Antibody Fv designs against a DUF2384 domain-containing protein

The target is a DUF2384 domain-containing protein from Cytophagales, possibly a single domain of it: MEITVRVEDSEGPFLMELLRKFSFVQDVKQNQSSIASQIDVLWQQKASKLFETRKDFDSWLKNPNQAIDKRIPVDLLSEDGGFEVVTKLMGRLEHGIMA

The starting Fv, numbered sequentially along each chain: VH: QVQLVQSGAEVKKPGSSVKVSCKASGYNFTLWRMHWVRQAPGQGLEWIGYINPGSGSIEYNQKFKDKATITADESTNTAYMELSSLRSEDTAVYYCARGLGLKNYWGQGTLVTVSS VL: DIQMTQSPSTLSASVGDRVTITCSASSSVGYYHWYQQKPGKAPKLLIYTVSNLQSGVPARFSGSGSGTEFTLTISSLQPDDFATYYCHQHDDDSSTFGQGTKVEVK

Computed backbone of the complex, before any changes:
Amino acid sequence: MEITVRVEDSEGPFLMELLRKFSFVQDVKQNQSSIASQIDVLWQQKASKLFETRKDFDSWLKNPNQAIDKRIPVDLLSEDGGFEVVTKLMGRLEHGIMA
Amino acid sequence: QVQLVQSGAEVKKPGSSVKVSCKASGYNFTLWRMHWVRQAPGQGLEWIGYINPGSGSIEYNQKFKDKATITADESTNTAYMELSSLRSEDTAVYYCARGLGLKNYWGQGTLVTVSS
Amino acid sequence: DIQMTQSPSTLSASVGDRVTITCSASSSVGYYHWYQQKPGKAPKLLIYTVSNLQSGVPARFSGSGSGTEFTLTISSLQPDDFATYYCHQHDDDSSTFGQGTKVEVK
């Protein structure tokens, strides 16, 4: 059985950690609609000024990236601190540099 | 800084082919589309197509689908456009351009003249 | 497959004039930009995404529009502004330029 809860963003990490302590909890994941919201935020705030089209941004998010050791940026959005890593990676694109 | 340096002018006979190069520097070549745009003497800009070297995506203006072949070489950061079966109306300046919006950059243009 | 029609094709103006160039698209999708081109030079981006002024472009340039109708305005024409202007629309896959508007000395 899957249960979905809505919590404030600041409390999400704490609740997920708490839930993982129960032996009967099989998996704790961030909702896909929340990841979609993060992608939209990245697009509106930064990516729309870096990529020619939303399609290019979505493609960049889904492809292995050398600057993060071939990890896939969209997969990072489901991890703690991943949004900040993706944001920083996009900041390097803004200056034409991928370290 | 971003630079796009194109190959030199070409004079060709009808029926032949030409390959124009565009060497990119100053940015990550695989993350941005490279567009080709032509301008016949005294005429406007015509979009030919693009390649995204990272994703492998290629699209052509339908008008040029049987005329132009766009490729890229990641090891040399160079995009190419080959024009086949040249005719006099293919006489134009051919530009490469990184993107066609914010942070847009253009090459200097390559004049291709087709005459008998 | 998008058709872009600019009006006028040629415009004669004097320094100080307010200049308006319009662009009509056959369909209302995608991203809209304006370019300036001088003889022998590559085009230069002026306005991106309808109304955003590109860095280094003088404030006398502005863009507006919605749907299928878009406008480039030069509030007070300067000598450096005599050039040809192109509107441009693209979606995710394809791109189209307008036929251009030449702004020349009256």

All structures and mutation effects described here come from computational prediction, not from measurement.

The first design, heavy p.Tyr50Ile + light p.His90Tyr, ranks worse than the start, which remains the running best. Originally, heavy Tyr50 grazes target Lys55 and light His90 rests against target Glu52. The mutant cannot be placed reliably on the target, so its contacts offer no explanation.

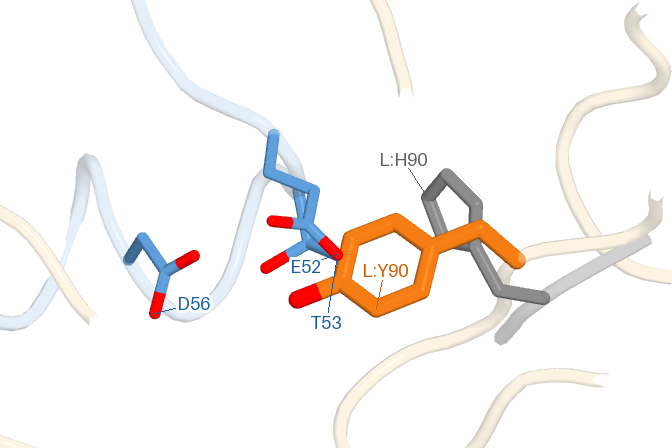
Light p.His90Tyr overlaid on the earlier pose, with the old side chain gray, the new one orange, and target Glu52, Thr53 and Asp56 blue. Only one of the repeated predictions is pictured each time, with dashes for its possible hydrogen bonds; the text goes by what most predictions agree on, which may be fewer bonds.

Heavy p.Trp32Leu + heavy p.Ser57Gln ranks better and becomes the running best. Heavy Trp32 lies against target Leu50, whereas the smaller leucine meets target Ile97, as heavy Leu31 and Lys103 now do. Heavy Gln57 hydrogen-bonds to target Lys55, where serine has no steady partner. The heavy Leu100 backbone also bonds to target Glu52, while heavy Asn28 stops packing against target Met98. Better burial of the nonpolar target Ile97 may help, but neither mutation is tested alone.

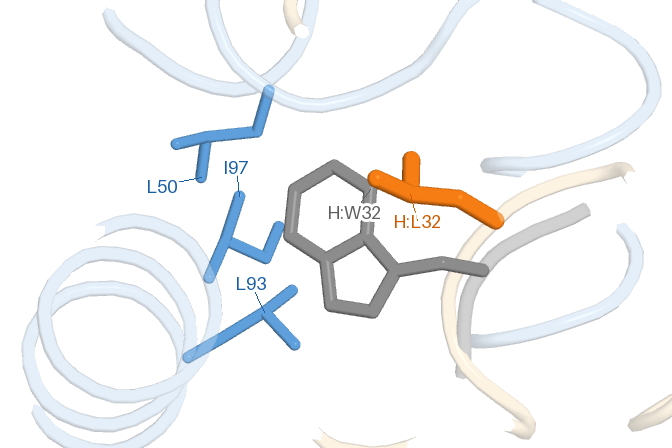
Heavy p.Trp32Leu with target Leu50, Leu93 and Ile97.

With heavy p.Asn28Leu + heavy p.Gln57Ser, predicted binding is stronger, and both mutations carry forward. Heavy position 28 trades a faint contact with target Gly96 for one with target Leu93. Restoring heavy Ser57 gives up the hydrogen bond to target Lys55, so that bond appears dispensable. The heavy Leu100 backbone bond also goes, and heavy Arg33 sits near the like-charged target Lys55. These contacts do not explain the gain.

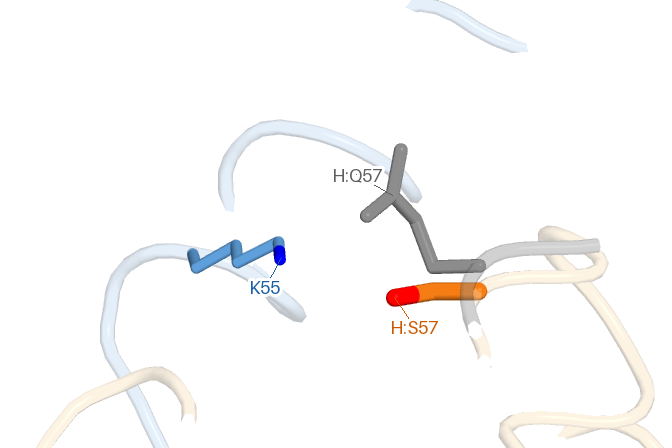
Heavy p.Gln57Ser beside target Lys55.

Heavy p.Leu28Ser + heavy p.Leu102Gly + light p.His90Ser ranks far worse and is dropped. In the running best, heavy Leu28 brushes target Leu93, heavy Leu102 lies against target Lys49, and light His90 meets target Glu52. The mutant has no dependable placement. Glycine removes a packing side chain and may loosen heavy CDR3, though its share of the loss is unknown.

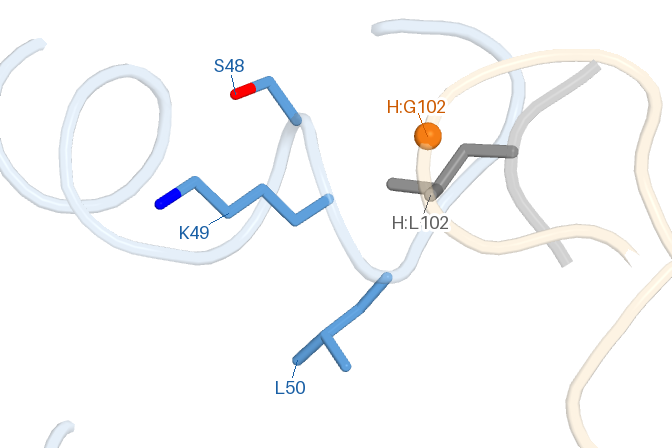
Heavy p.Leu102Gly with target Ser48, Lys49 and Leu50.

For heavy p.Arg98Ser + light p.Asp93Gly, predicted binding is far weaker than for the running best. Heavy Arg98 skims target Ile97 and light Asp93 forms a salt bridge with target Lys55, but neither replacement keeps a steady contact. New backbone hydrogen bonds from heavy Arg33 and Leu100 to target Glu52 do not compensate. The lost charge pair is a plausible cause, as is losing the arginine at the base of heavy CDR3.

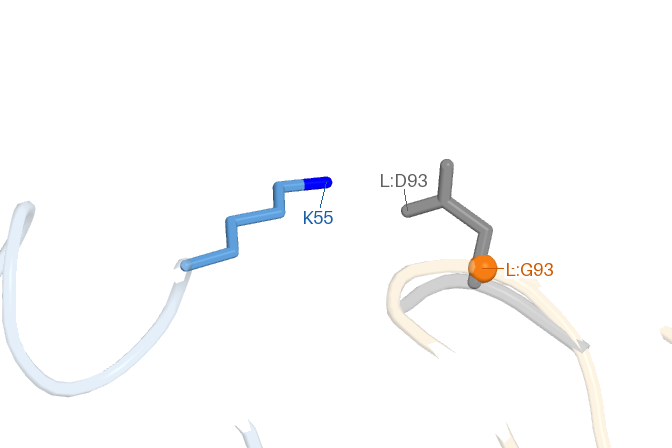
Light p.Asp93Gly beside target Lys55.

Heavy p.Leu102Gln + light p.Asp92Ser ranks far worse, leaving the running best unchanged. Glutamine only grazes target Lys49, where leucine packs. Light Ser92 still lies against target Lys55 but lacks the aspartate's negative charge. Lysine offers both a hydrocarbon stem and a charged tip, so this pair may sacrifice nonpolar contact at one lysine and attraction at the other.

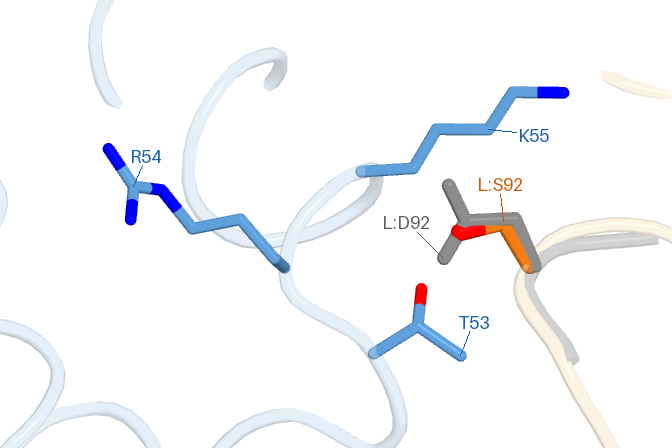
Light p.Asp92Ser with target Thr53, Arg54 and Lys55.

The design with heavy p.Arg33Val + heavy p.Leu102Phe also ranks far worse than the running best. Heavy Arg33 hydrogen-bonds to target Thr53 and forms a salt bridge with target Asp56, neither of which a valine side chain can do. Phenylalanine stays nonpolar but may fit target Lys49 less well than leucine. Without a trustworthy pose, both explanations are tentative.

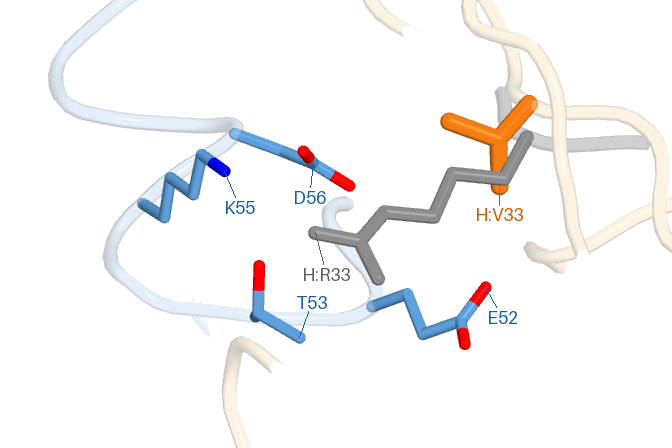
Heavy p.Arg33Val overlaid on the earlier pose, with target Glu52, Thr53, Lys55 and Asp56.

Heavy p.Ser55Asp + heavy p.Gly99Ser + heavy p.Lys103Asn gives stronger predicted binding and takes over as the running best. Heavy Asp55 turns a passing contact with target Ser59 into a hydrogen bond. Heavy Ser99, like the glycine, only brushes target Glu52. Heavy Asn103 keeps the lysine's packing against target Ile97 and adds hydrogen bonds to the backbone of target Lys49 and Leu50, a role that suits a short amide. Heavy Tyr27 and Leu32 settle against target Ile97 and the heavy Leu100 backbone bond returns, although heavy Asn52 and light Tyr31 lose hydrogen bonds. The new polar contacts may account for the gain, but no single mutation can be credited.

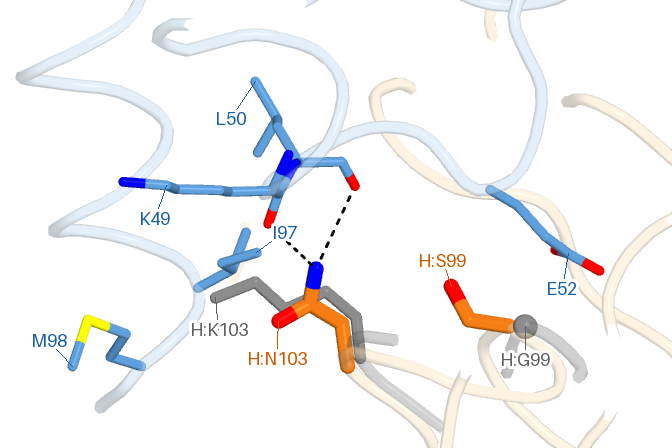
Heavy p.Lys103Asn + heavy p.Gly99Ser with target Lys49, Leu50, Glu52, Ile97 and Met98.

Heavy p.Leu32His + light p.His90Arg ranks worse and is not kept. Light Arg90 retains the histidine's packing against target Glu52, adding a salt bridge and a bond to its backbone. Heavy His32, however, leaves target Ile97 and merely grazes target Leu50, while heavy Tyr27, Leu31 and Asn103 each lose a contact in that patch. This disruption may outweigh the new charge pair.

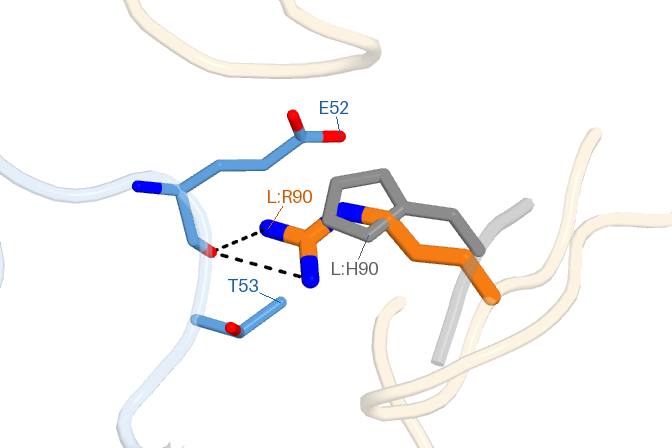
Light p.His90Arg with target Glu52 and Thr53.

After heavy p.Ser57Asp + light p.Tyr32Leu, predicted binding is essentially unchanged, and the running best stands. Unlike serine, heavy Asp57 forms a salt bridge with target Lys55, but it also sits near target Asp56, so attraction and repulsion may cancel. Light position 32 has no steady target contact with either side chain.

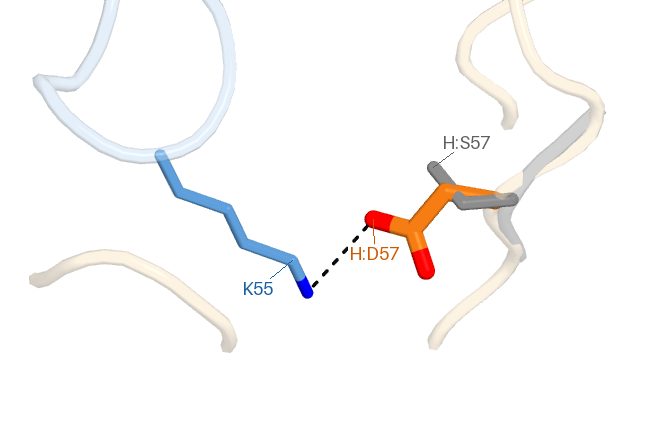
Heavy p.Ser57Asp beside target Lys55.

Light p.Tyr31Pro + light p.His90Ser ranks about level with the running best and is not adopted. Light Tyr31 skims target Trp43, Glu52, Thr53 and Arg54, and light His90 rests against target Glu52. Neither replacement holds a steady contact, which suggests that these interactions contribute little here.

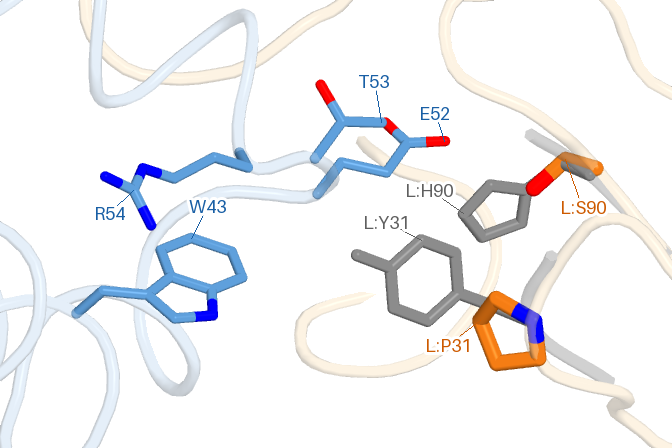
Light p.Tyr31Pro + light p.His90Ser with target Trp43, Glu52, Thr53 and Arg54.

With heavy p.Leu102Ser + light p.Asp91Gln, predicted binding is weaker, so the pair is discarded. Heavy Ser102 replaces the leucine's packing against target Lys49 with a hydrogen bond to its backbone. Light position 91 only brushes target Thr53 either way. The polar bond may be a poor substitute for nonpolar contact, though the lost light-chain charge could also matter.

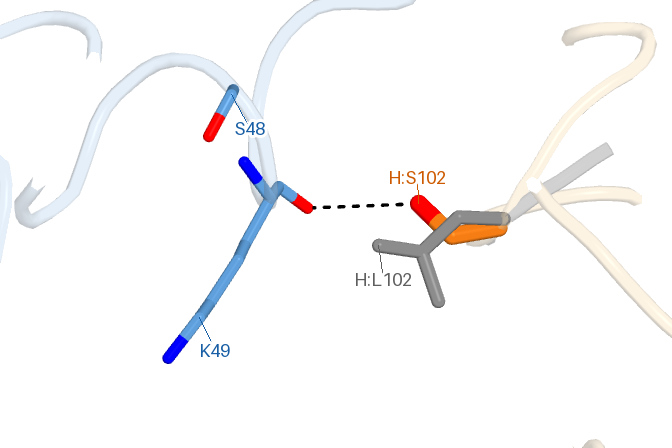
Heavy p.Leu102Ser with target Ser48 and Lys49.

Heavy p.Leu32Phe + heavy p.Asn103Arg + light p.His90Leu ranks far worse than the running best. Both heavy positions still meet target Ile97. Heavy Arg103 gains a salt bridge with target Glu94 and keeps the backbone bond to target Lys49, but loses the one to target Leu50. Light Leu90 touches target Thr53 as well as Glu52. The contacts do not explain so large a fall, although the bulkier heavy side chains may fit poorly.

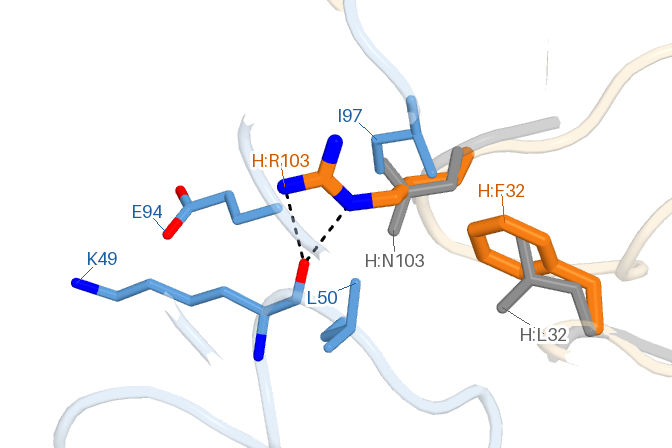
Heavy p.Asn103Arg + heavy p.Leu32Phe with target Lys49, Leu50, Glu94 and Ile97.

For heavy p.Tyr27Gln + heavy p.Leu32Val + heavy p.Ser99Asp, predicted binding is far weaker, and the running best holds. No reliable pose emerges. Heavy Tyr27 and Leu32 both lie against target Ile97, which a polar glutamine and a shorter valine may cover less well. Heavy Asp99 could also repel target Glu52, which the serine grazes.

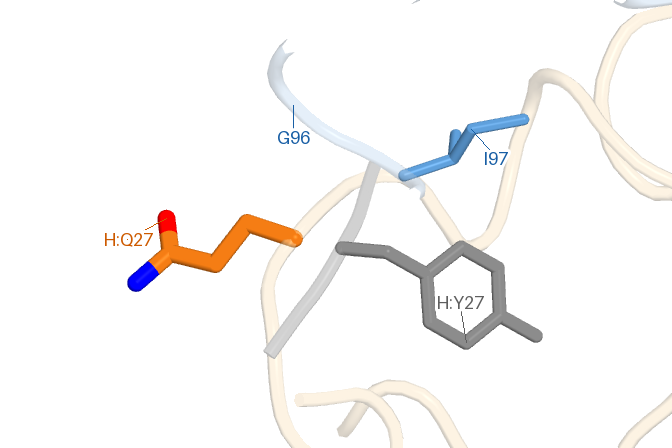
Heavy p.Tyr27Gln overlaid on the earlier pose, with target Gly96 and Ile97.

Heavy p.Arg33Gly + heavy p.Leu102Glu ranks far worse and is set aside. Glycine removes the side chain that engages target Thr53 and Asp56. Glutamate might in principle pair with target Lys49 in place of the leucine's packing, but the placement is too uncertain to show any such bridge.

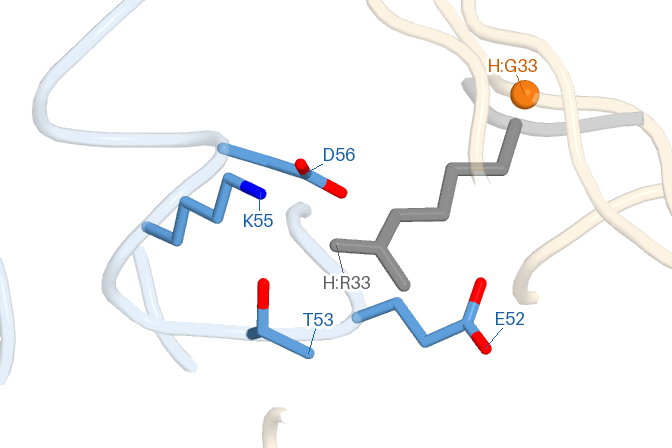
Heavy p.Arg33Gly overlaid on the earlier pose, with target Glu52, Thr53, Lys55 and Asp56.

Heavy p.Gly26Arg + heavy p.Arg33Lys + heavy p.Tyr50Arg has far weaker predicted binding than the running best. Heavy Lys33 forms salt bridges with target Glu52 and Asp56 but lacks the arginine's hydrogen bond to target Thr53. Heavy positions 26 and 50 go from faint contacts to no steady ones. The pose shifts, and heavy Tyr27, Leu31 and Asp55 lose contacts with target Ile97, Leu50 and Ser59, respectively. Keeping the positive charge at heavy position 33 is not enough in this combination.

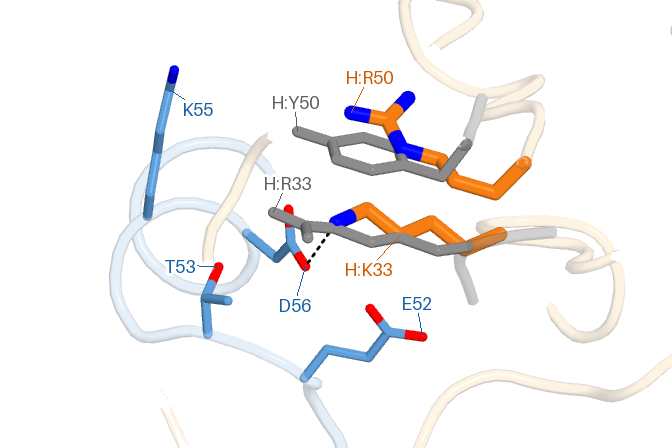
Heavy p.Arg33Lys + heavy p.Tyr50Arg with target Glu52, Thr53, Lys55 and Asp56.

The best design overall carries p.Asn28Leu + p.Trp32Leu + p.Ser55Asp + p.Gly99Ser + p.Lys103Asn, all in the heavy chain. It ranks far better than the start, and its interface is predicted with moderate confidence.

Its sequence: VH: QVQLVQSGAEVKKPGSSVKVSCKASGYLFTLLRMHWVRQAPGQGLEWIGYINPGDGSIEYNQKFKDKATITADESTNTAYMELSSLRSEDTAVYYCARSLGLNNYWGQGTLVTVSS VL: DIQMTQSPSTLSASVGDRVTITCSASSSVGYYHWYQQKPGKAPKLLIYTVSNLQSGVPARFSGSGSGTEFTLTISSLQPDDFATYYCHQHDDDSSTFGQGTKVEVK

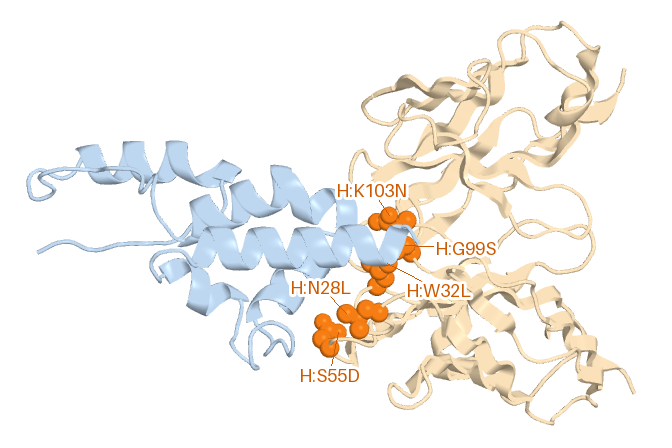
The whole final complex, with the target pale blue, the binder pale orange, and side chains that differ from the start as orange spheres.

The predictions favor nonpolar cover for target Leu50, Phe51, Leu93 and Ile97, supplied by heavy Tyr27, Leu31 and Leu32, with a short amide at heavy 103 bonding to the nearby target backbone. They also favor leucine at heavy 102 against target Lys49 and arginine at heavy 33 against target Thr53 and Asp56. Every design replacing either ranks worse, though always alongside other mutations. The preferred polar contacts include heavy His35 and the heavy Leu100 backbone at target Glu52, heavy Asp55 at target Ser59, heavy Arg98 at the target Ile97 backbone, and acidic light Asp92 and Asp93 at target Lys55. Heavy 57 and light 31 and 32 appear more tolerant, as does light 90 toward serine. The predictions argue against bulky aromatics at heavy 32, stripping the acids around target Lys55, and trading nonpolar packing for an extra salt bridge or hydrogen bond.